The target was a bacterial DUF3574 domain-containing protein.

Target sequence: MKQEKQIKELKGLFPLSHNIKIYIPSTFDINQKISTKKYVKKTLSVFSKQFGGATSYQAKGAWTSANKGLIVENITIVESFATTKQVKRSMQAILQYAIELKKELKQEAISLEYNNKLYFI

Starting binder sequence: MRVEDFGNVLVFRNRSPDGRSYRIHVDARDDEEAESIFESVLEFAESRNIHSLLVSLIPGENGRGREAAVVDIFLMSEEDVDALLAFLRRRR

Here is the predicted structure of the unmutated complex.
Amino acid sequence: MKQEKQIKELKGLFPLSHNIKIYIPSTFDINQKISTKKYVKKTLSVFSKQFGGATSYQAKGAWTSANKGLIVENITIVESFATTKQVKRSMQAILQYAIELKKELKQEAISLEYNNKLYFI
Amino acid sequence: MRVEDFGNVLVFRNRSPDGRSYRIHVDARDDEEAESIFESVLEFAESRNIHSLLVSLIPGENGRGREAAVVDIFLMSEEDVDALLAFLRRRR
Repeated sequence: MKQEKQIKELKGLFPLSHNIKIYIPSTFDINQKISTKKYVKKTLSVFSKQFGGATSYQAKGAWTSANKGLIVENITIVESFATTKQVKRSMQAILQYAIELKKELKQEAISLEYNNKLYFI
Repeated sequence: MRVEDFGNVLVFRNRSPDGRSYRIHVDARDDEEAESIFESVLEFAESRNIHSLLVSLIPGENGRGREAAVVDIFLMSEEDVDALLAFLRRRR
């Protein structure tokens, strides 16, 4: 049975077929903790302007540092769903924002997820 | 991109020339199982000296309307993905 026949209630609705996530760290290095509350709020604003809406949620994350090995920290993930048109129009601005965030948080990289692919900016 | 389904585990295998990004997505039954899987991934990463890893533990009840907790794992090596999947299967 085809999936289309089982989702008739969605017929005529316009799907937001792209997913974009950015991972906001809470720790610059092991000896310094940086408040990320303002950056989460700013990121929500940027994603909402570019994609029409955003959600954030906290998670426990771990990532590999080139200088310090495995780092475990609380993170905040900011997520939007978007149309193809919104992605084409807005992804340059999102990448530029990620570069600015990397500099402000003094990170080795900022992780950006787009449709199940991870990019280190 | 290739998607593999191992029950509550989805594996996304990318083979593009611009990079290799392999995602393992695990829907856990509850927060306790999710935390156990997360800790197992940390043990795997440390014991194997994994160079590039990002793993996230997302609780099941943290205001998103999610019922299941999630562990998302990104690796940059297909060999590491295969090793991790074998490691996780043995630990069920």

All structures and outcomes described here were predicted by a model, and none was measured experimentally.

## Design 1: S52V

In the starting binder, loop residue Ser52 only grazed the target's Thr64. Replacing it with valine gave a predicted gain, and this design became the baseline. Val52 lay against the target's Trp63 and took over backbone hydrogen bonding to Thr64 from binder Leu53. Valine favors an extended backbone, which may have helped this loop pair with the target's strand.

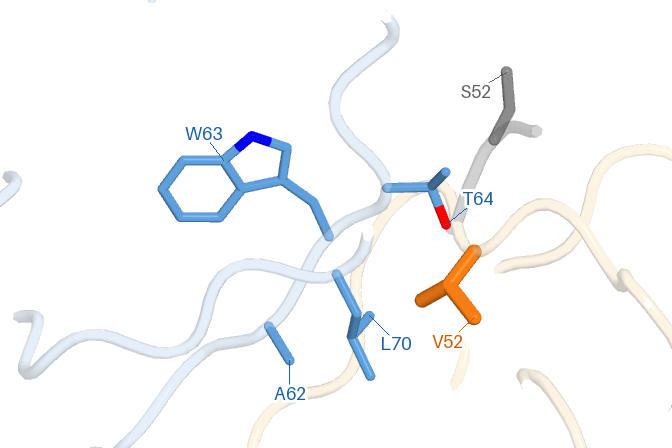
S52V beside target Ala62, Trp63, Thr64 and Leu70, with the old side chain gray, the new one orange and target residues blue. In every panel, a dashed line is a polar contact in that particular model; the discussion ignores those that don't recur across predictions.

## Design 2: F12I+L42P+V52L+L54I

Binder Phe12 had touched the target's Asn116, Leu42 its Ala62 and Leu70, Val52 its Trp63 and Thr64, and Leu54 its Tyr23 and Leu118. The combination was predicted to bind more weakly. Ile12 and Ile54 kept their partners, but Leu52 made no lasting contact and Pro42 lost Ala62. Proline may also have disturbed the binder's first helix, although no single cause could be isolated.

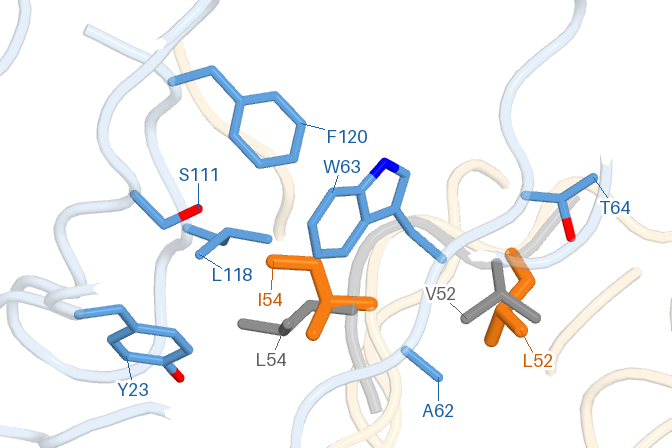
L54I and V52L with target Tyr23, Ala62, Trp63, Thr64, Ser111, Leu118 and Phe120.

## Design 3: L10F+V55M

Binder Leu10 had no regular target partner, while Val55, in the fourth strand, formed a backbone hydrogen bond with the target's Ala62. Predicted binding was essentially unchanged. Phe10 stayed out of the interface, and Met55 kept the bond while adding side-chain contact with Ala62. Binder Phe38 and Leu42 lost that same alanine, so one contact may simply have replaced others.

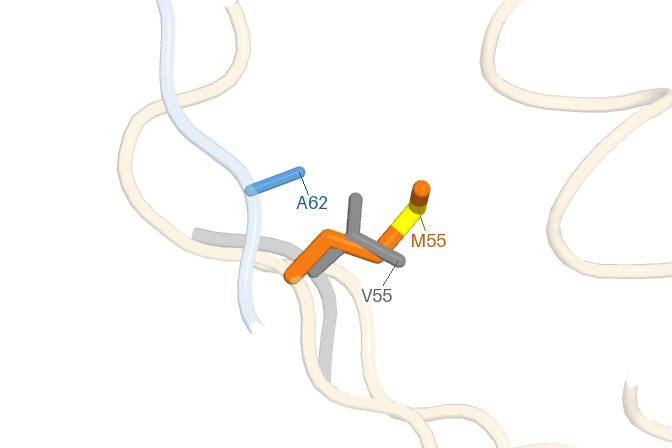
V55M beside target Ala62.

## Design 4: E4W+V55L

Glu4, in the binder's first strand, made no lasting target contact, and Val55 paired with the backbone of the target's Ala62. The result was a predicted loss. Trp4 found no partner, and Leu55, like methionine, touched Ala62 while binder Phe38 and Leu42 lost it. Binder Phe12 also left the target's Asn116, but the contacts did not clearly explain why this design fared worse than the previous one.

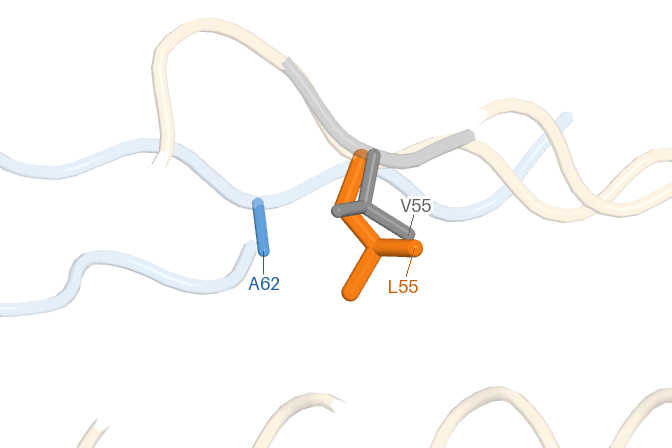
V55L beside target Ala62.

## Design 5: I58N

Ile58, in the binder's fourth strand, rested against the target's Tyr57 and Ile77. With asparagine there, the binder was less likely to bind, by the model. Asn58 retained Tyr57 but lost Ile77, suggesting that this hydrophobic patch needed a nonpolar partner.

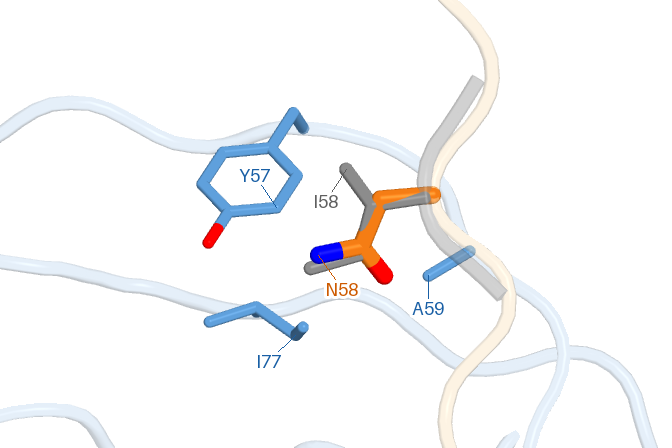
I58N with target Tyr57, Ala59 and Ile77.

## Design 6: F38L+I58K

Phe38, on the binder's first helix, covered the target's Lys60, Ala62 and Val72, while Ile58 met its Tyr57 and Ile77. Changing both caused a large predicted loss. The model could not place the binder reliably, so no new contacts could be assigned. A smaller side chain at 38 and a charge beside the hydrophobic patch could each have contributed.

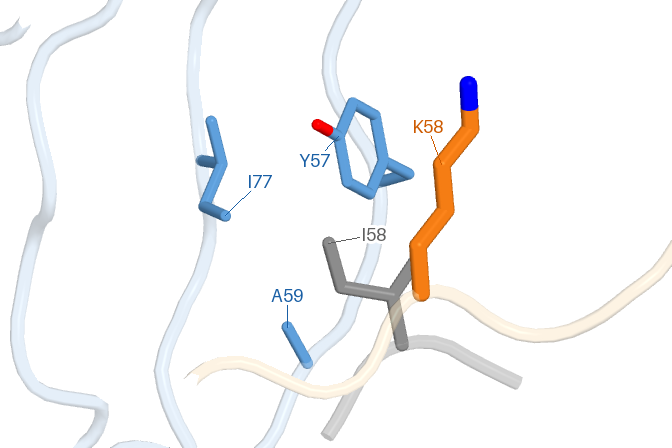
I58K with target Tyr57, Ala59 and Ile77.

## Design 7: D18Q+S21N

Binder loop residue Asp18 lay marginally in reach of the target's Tyr119, and Ser21, in the third strand, brushed its Lys117 and Leu118. The mutations made little difference to predicted binding. Gln18 had no steady partner, and Asn21, perhaps too short, engaged the target no more than serine had.

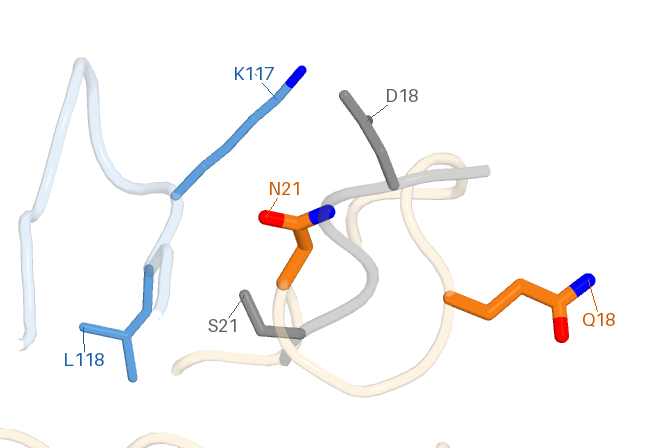
S21N and D18Q near target Lys117 and Leu118.

## Design 8: S21Q+L54F

Binder Ser21 skimmed the target's Lys117 and Leu118, and Leu54, in the fourth strand, touched its Tyr23 and Leu118. This design was predicted to bind more tightly and became the baseline. Gln21 lay against both of serine's neighbors and hydrogen-bonded to the Leu118 backbone. Phe54 kept leucine's partners and added the target's Gly61, Trp63 and Ile75. Binder Glu35 also gained a salt bridge with target Lys60, although Val52 lost its backbone pairing. The longer reach of either new side chain could explain the improvement.

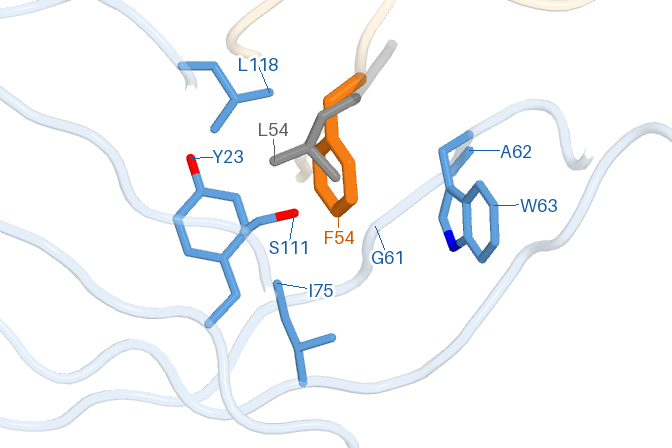
L54F with target Tyr23, Gly61, Ala62, Trp63, Ile75, Ser111 and Leu118.

## Design 9: L42Q+F74Y

Binder Leu42 contacted the target's Ala62 and Leu70, and Phe74, in the fifth strand, its Glu113, Lys117 and Leu118. The pair produced a predicted loss. Tyr74 hydrogen-bonded to the target's Tyr23 and Glu113 but left Lys117, and Gln42 made only glancing contacts. The new bonds may not have repaid the loss of nonpolar packing or the cost of burying a hydroxyl.

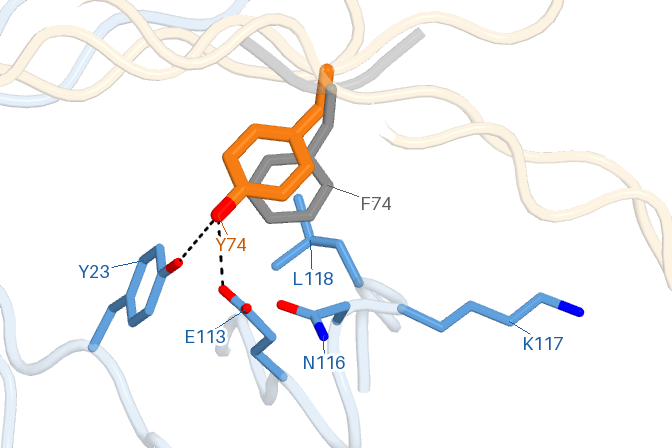
F74Y with target Tyr23, Glu113, Asn116, Lys117 and Leu118.

## Design 10: S56N+L57I

In the binder's fourth strand, Ser56 grazed the target's Lys60 and Gly61, while Leu57 touched Lys60 and paired with its backbone. The design was predicted to bind more weakly. Ile57 preserved those interactions and Asn56 hydrogen-bonded to the target's Tyr23, but binder Asn62 and Phe74 lost contacts. Asparagine's low preference for strands was one possible cause.

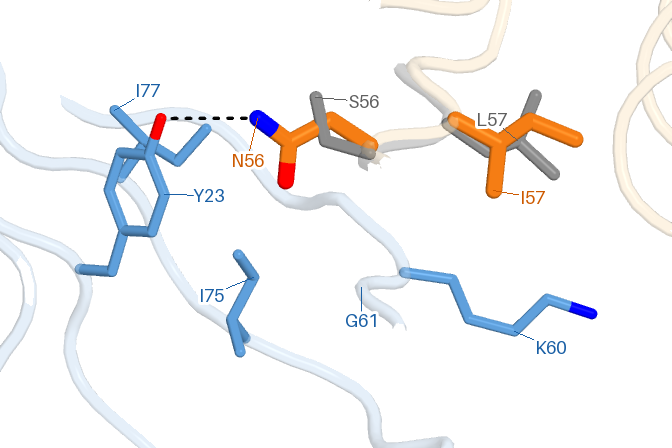
S56N and L57I with target Tyr23, Lys60, Gly61, Ile75 and Ile77.

## Design 11: F38W+F54I

Binder Phe38 sat against the target's Lys60, Ala62 and Val72, and Phe54 spanned its Tyr23, Gly61, Trp63, Ile75 and Leu118. Predicted binding stayed about level. Trp38 lost Val72 and Ile54 retained only Tyr23 and Leu118, while binder Glu46, His51 and Val52 regained contacts that may have compensated. An aromatic ring at 54 thus appeared dispensable in this combination.

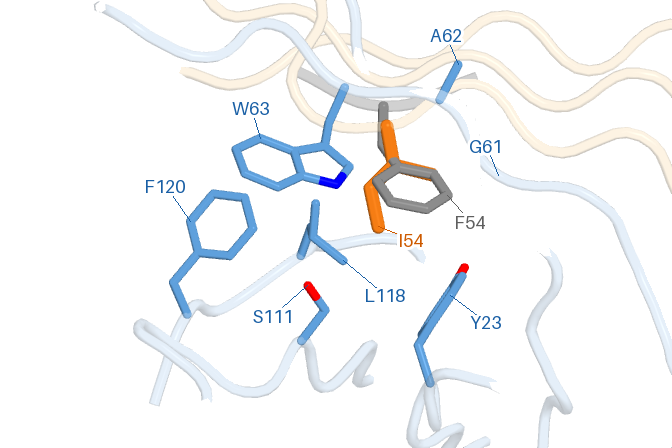
F54I with target Tyr23, Gly61, Ala62, Trp63, Ser111, Leu118 and Phe120.

## Design 12: E67R

Glu67 lay in a binder loop with no consistent target contact. Reversing its charge brought neither a predicted gain nor a loss. Arg67 also stayed clear of the target, which probably explained the tolerance. Binder Asn62 lost its contacts with the target's Tyr57 and Gln58 at no evident cost.

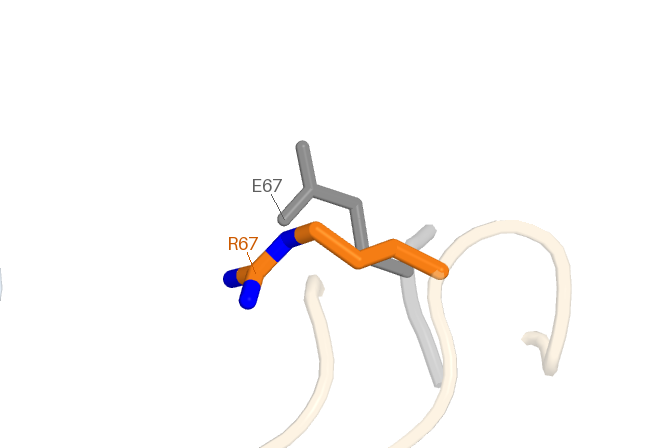
E67R, with no target residue close enough to be drawn.

## Design 13: N14Y+R23K+S56T+L57V

Binder Asn14 touched the target's Lys117, and Arg23 hydrogen-bonded to its Asn116 near the like-charged Lys21. Binder Ser56 and Leu57 ran alongside target Lys60. Together, the mutations yielded a predicted gain and a new baseline. Lys23 kept the hydrogen bond and added a salt bridge with the target's Glu113, though it remained near Lys21. Thr56 met the target's Tyr23, while Tyr14 and Val57 kept their predecessors' partners. The salt bridge and the strand-favoring threonine and valine were plausible contributors, but their effects were not separated.

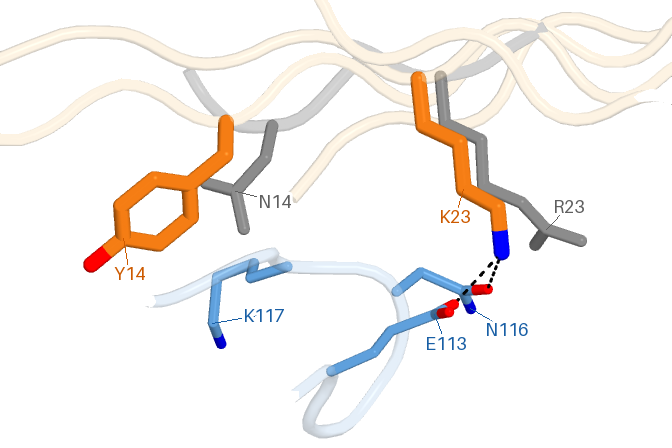
R23K and N14Y with target Glu113, Asn116 and Lys117.

## Design 14: E35K+F38W

On the binder's first helix, Glu35 formed a salt bridge with the target's Lys60, and Phe38 covered its Lys60, Gly61, Ala62 and Val72. The model rated this design less likely to bind. Lys35 had no steady partner, and Trp38 kept only Lys60 and Val72. Because tryptophan had been tolerated in design 11, even without the salt bridge, placing a positive charge near Lys60 was the likelier, though unproven, cause.

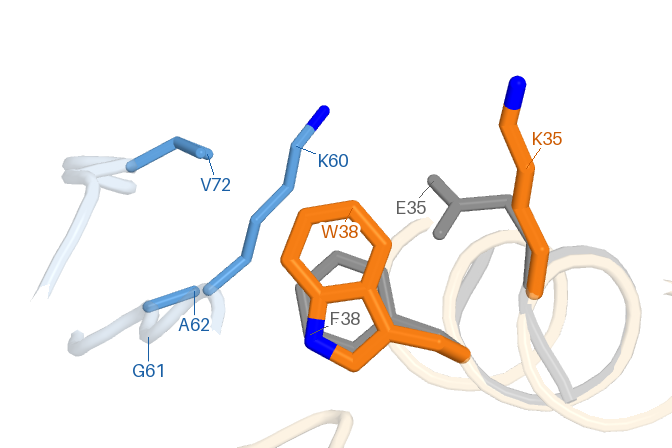
F38W and E35K with target Lys60, Gly61, Ala62 and Val72.

## Design 15: V52F+E67R

By this stage, binder Val52 only brushed the target's Thr64, and Glu67 still had no partner. The design was predicted to bind more tightly and replaced the baseline. Phe52 settled against the target's Ala62 and Leu70, whereas Arg67 remained out of contact. Since E67R alone had been neutral on an earlier baseline, the gain probably came from the ring reaching a nonpolar patch that valine was missing.

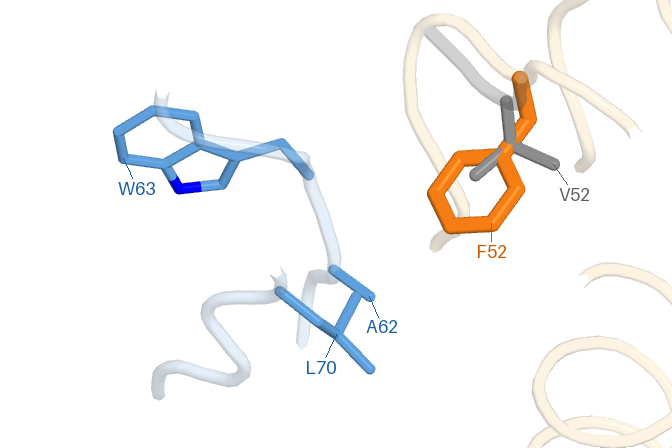
V52F with target Ala62, Trp63 and Leu70.

## Design 16: Q21V+L53W

Binder Gln21 lay against the target's Lys117 and Leu118 and hydrogen-bonded to the latter's backbone, while Leu53 touched its Phe120. A large predicted loss followed. Val21, whose side chain cannot form hydrogen bonds, only grazed Leu118, and Trp53 found no partner beyond Phe120. Losing the glutamine's anchor was a likely cause, although tryptophan's bulk could also have mattered.

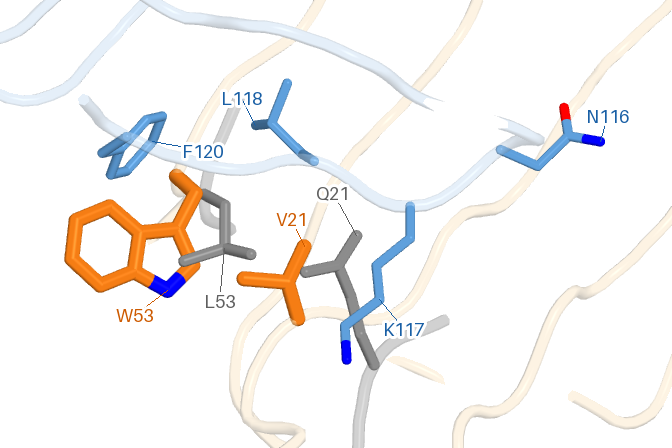
L53W and Q21V with target Asn116, Lys117, Leu118 and Phe120.

## Design 17: Q21W+F38V

Binder Gln21 engaged the target's Lys117 and Leu118, and Phe38 its Lys60, Ala62 and Val72. This design was predicted to bind much more weakly. Trp21 touched the target's Leu118 and Phe120 without the hydrogen bond, Val38 fell out of contact, and binder Phe52 lost Ala62. Two separate parts of the interface appeared weakened, so neither mutation could be blamed alone.

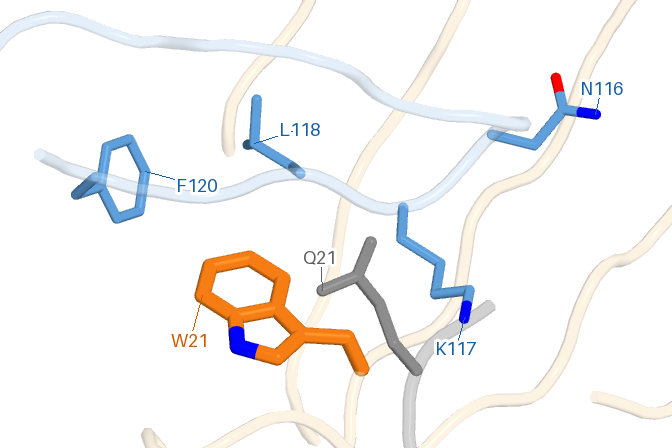
Q21W with target Asn116, Lys117, Leu118 and Phe120.

## The best design and what the predictions favored

Design 15 was the best overall, with a confidently modelled interface and a large predicted gain over the start. It carried N14Y+S21Q+R23K+S52F+L54F+S56T+L57V+E67R.

Final binder sequence: MRVEDFGNVLVFRYRSPDGRQYKIHVDARDDEEAESIFESVLEFAESRNIHFLFVTVIPGENGRGRRAAVVDIFLMSEEDVDALLAFLRRRR

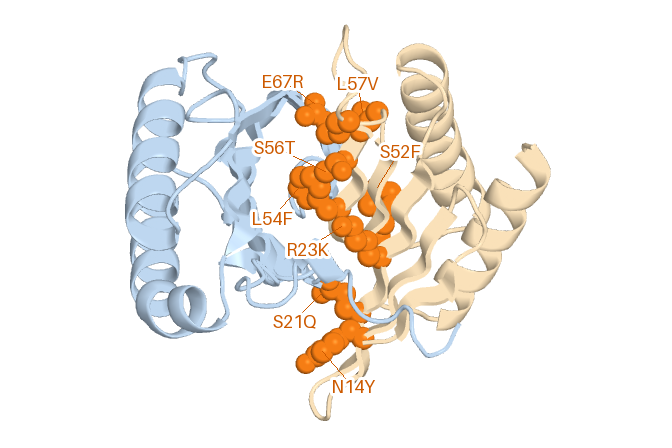
The final complex, with the target pale blue, the binder pale orange and side chains that differ from the start as orange spheres.

The predictions favored a binder strand paired with the target's, through backbone hydrogen bonds from binder positions 55 and 57 to target Ala62 and Lys60. Along it, they favored a hydrophobic residue at 54 facing target Tyr23 and Leu118, strand-forming residues at 56 and 57, and isoleucine at 58 against target Tyr57 and Ile77. Aromatic side chains at binder 38 and 52, with leucine at 42, covered the target surface around Ala62, Leu70 and Val72.

The favored polar contacts ran from binder Gln21 to the target's Leu118 backbone, from Lys23 to its Glu113 and Asn116, and from Glu35 to its Lys60. Binder Tyr14 and Phe74 added packing around target Lys117 and Leu118.

The predictions argued against polar residues at binder 58 and, on the less certain evidence of combined mutations, against smaller side chains at 38, proline or glutamine at 42, a positive charge at 35 and hydrophobic replacements for Gln21. Extra hydrogen bonds from Asn56 or Tyr74 came in designs with predicted losses, so the model favored polar contacts that left the surrounding packing intact.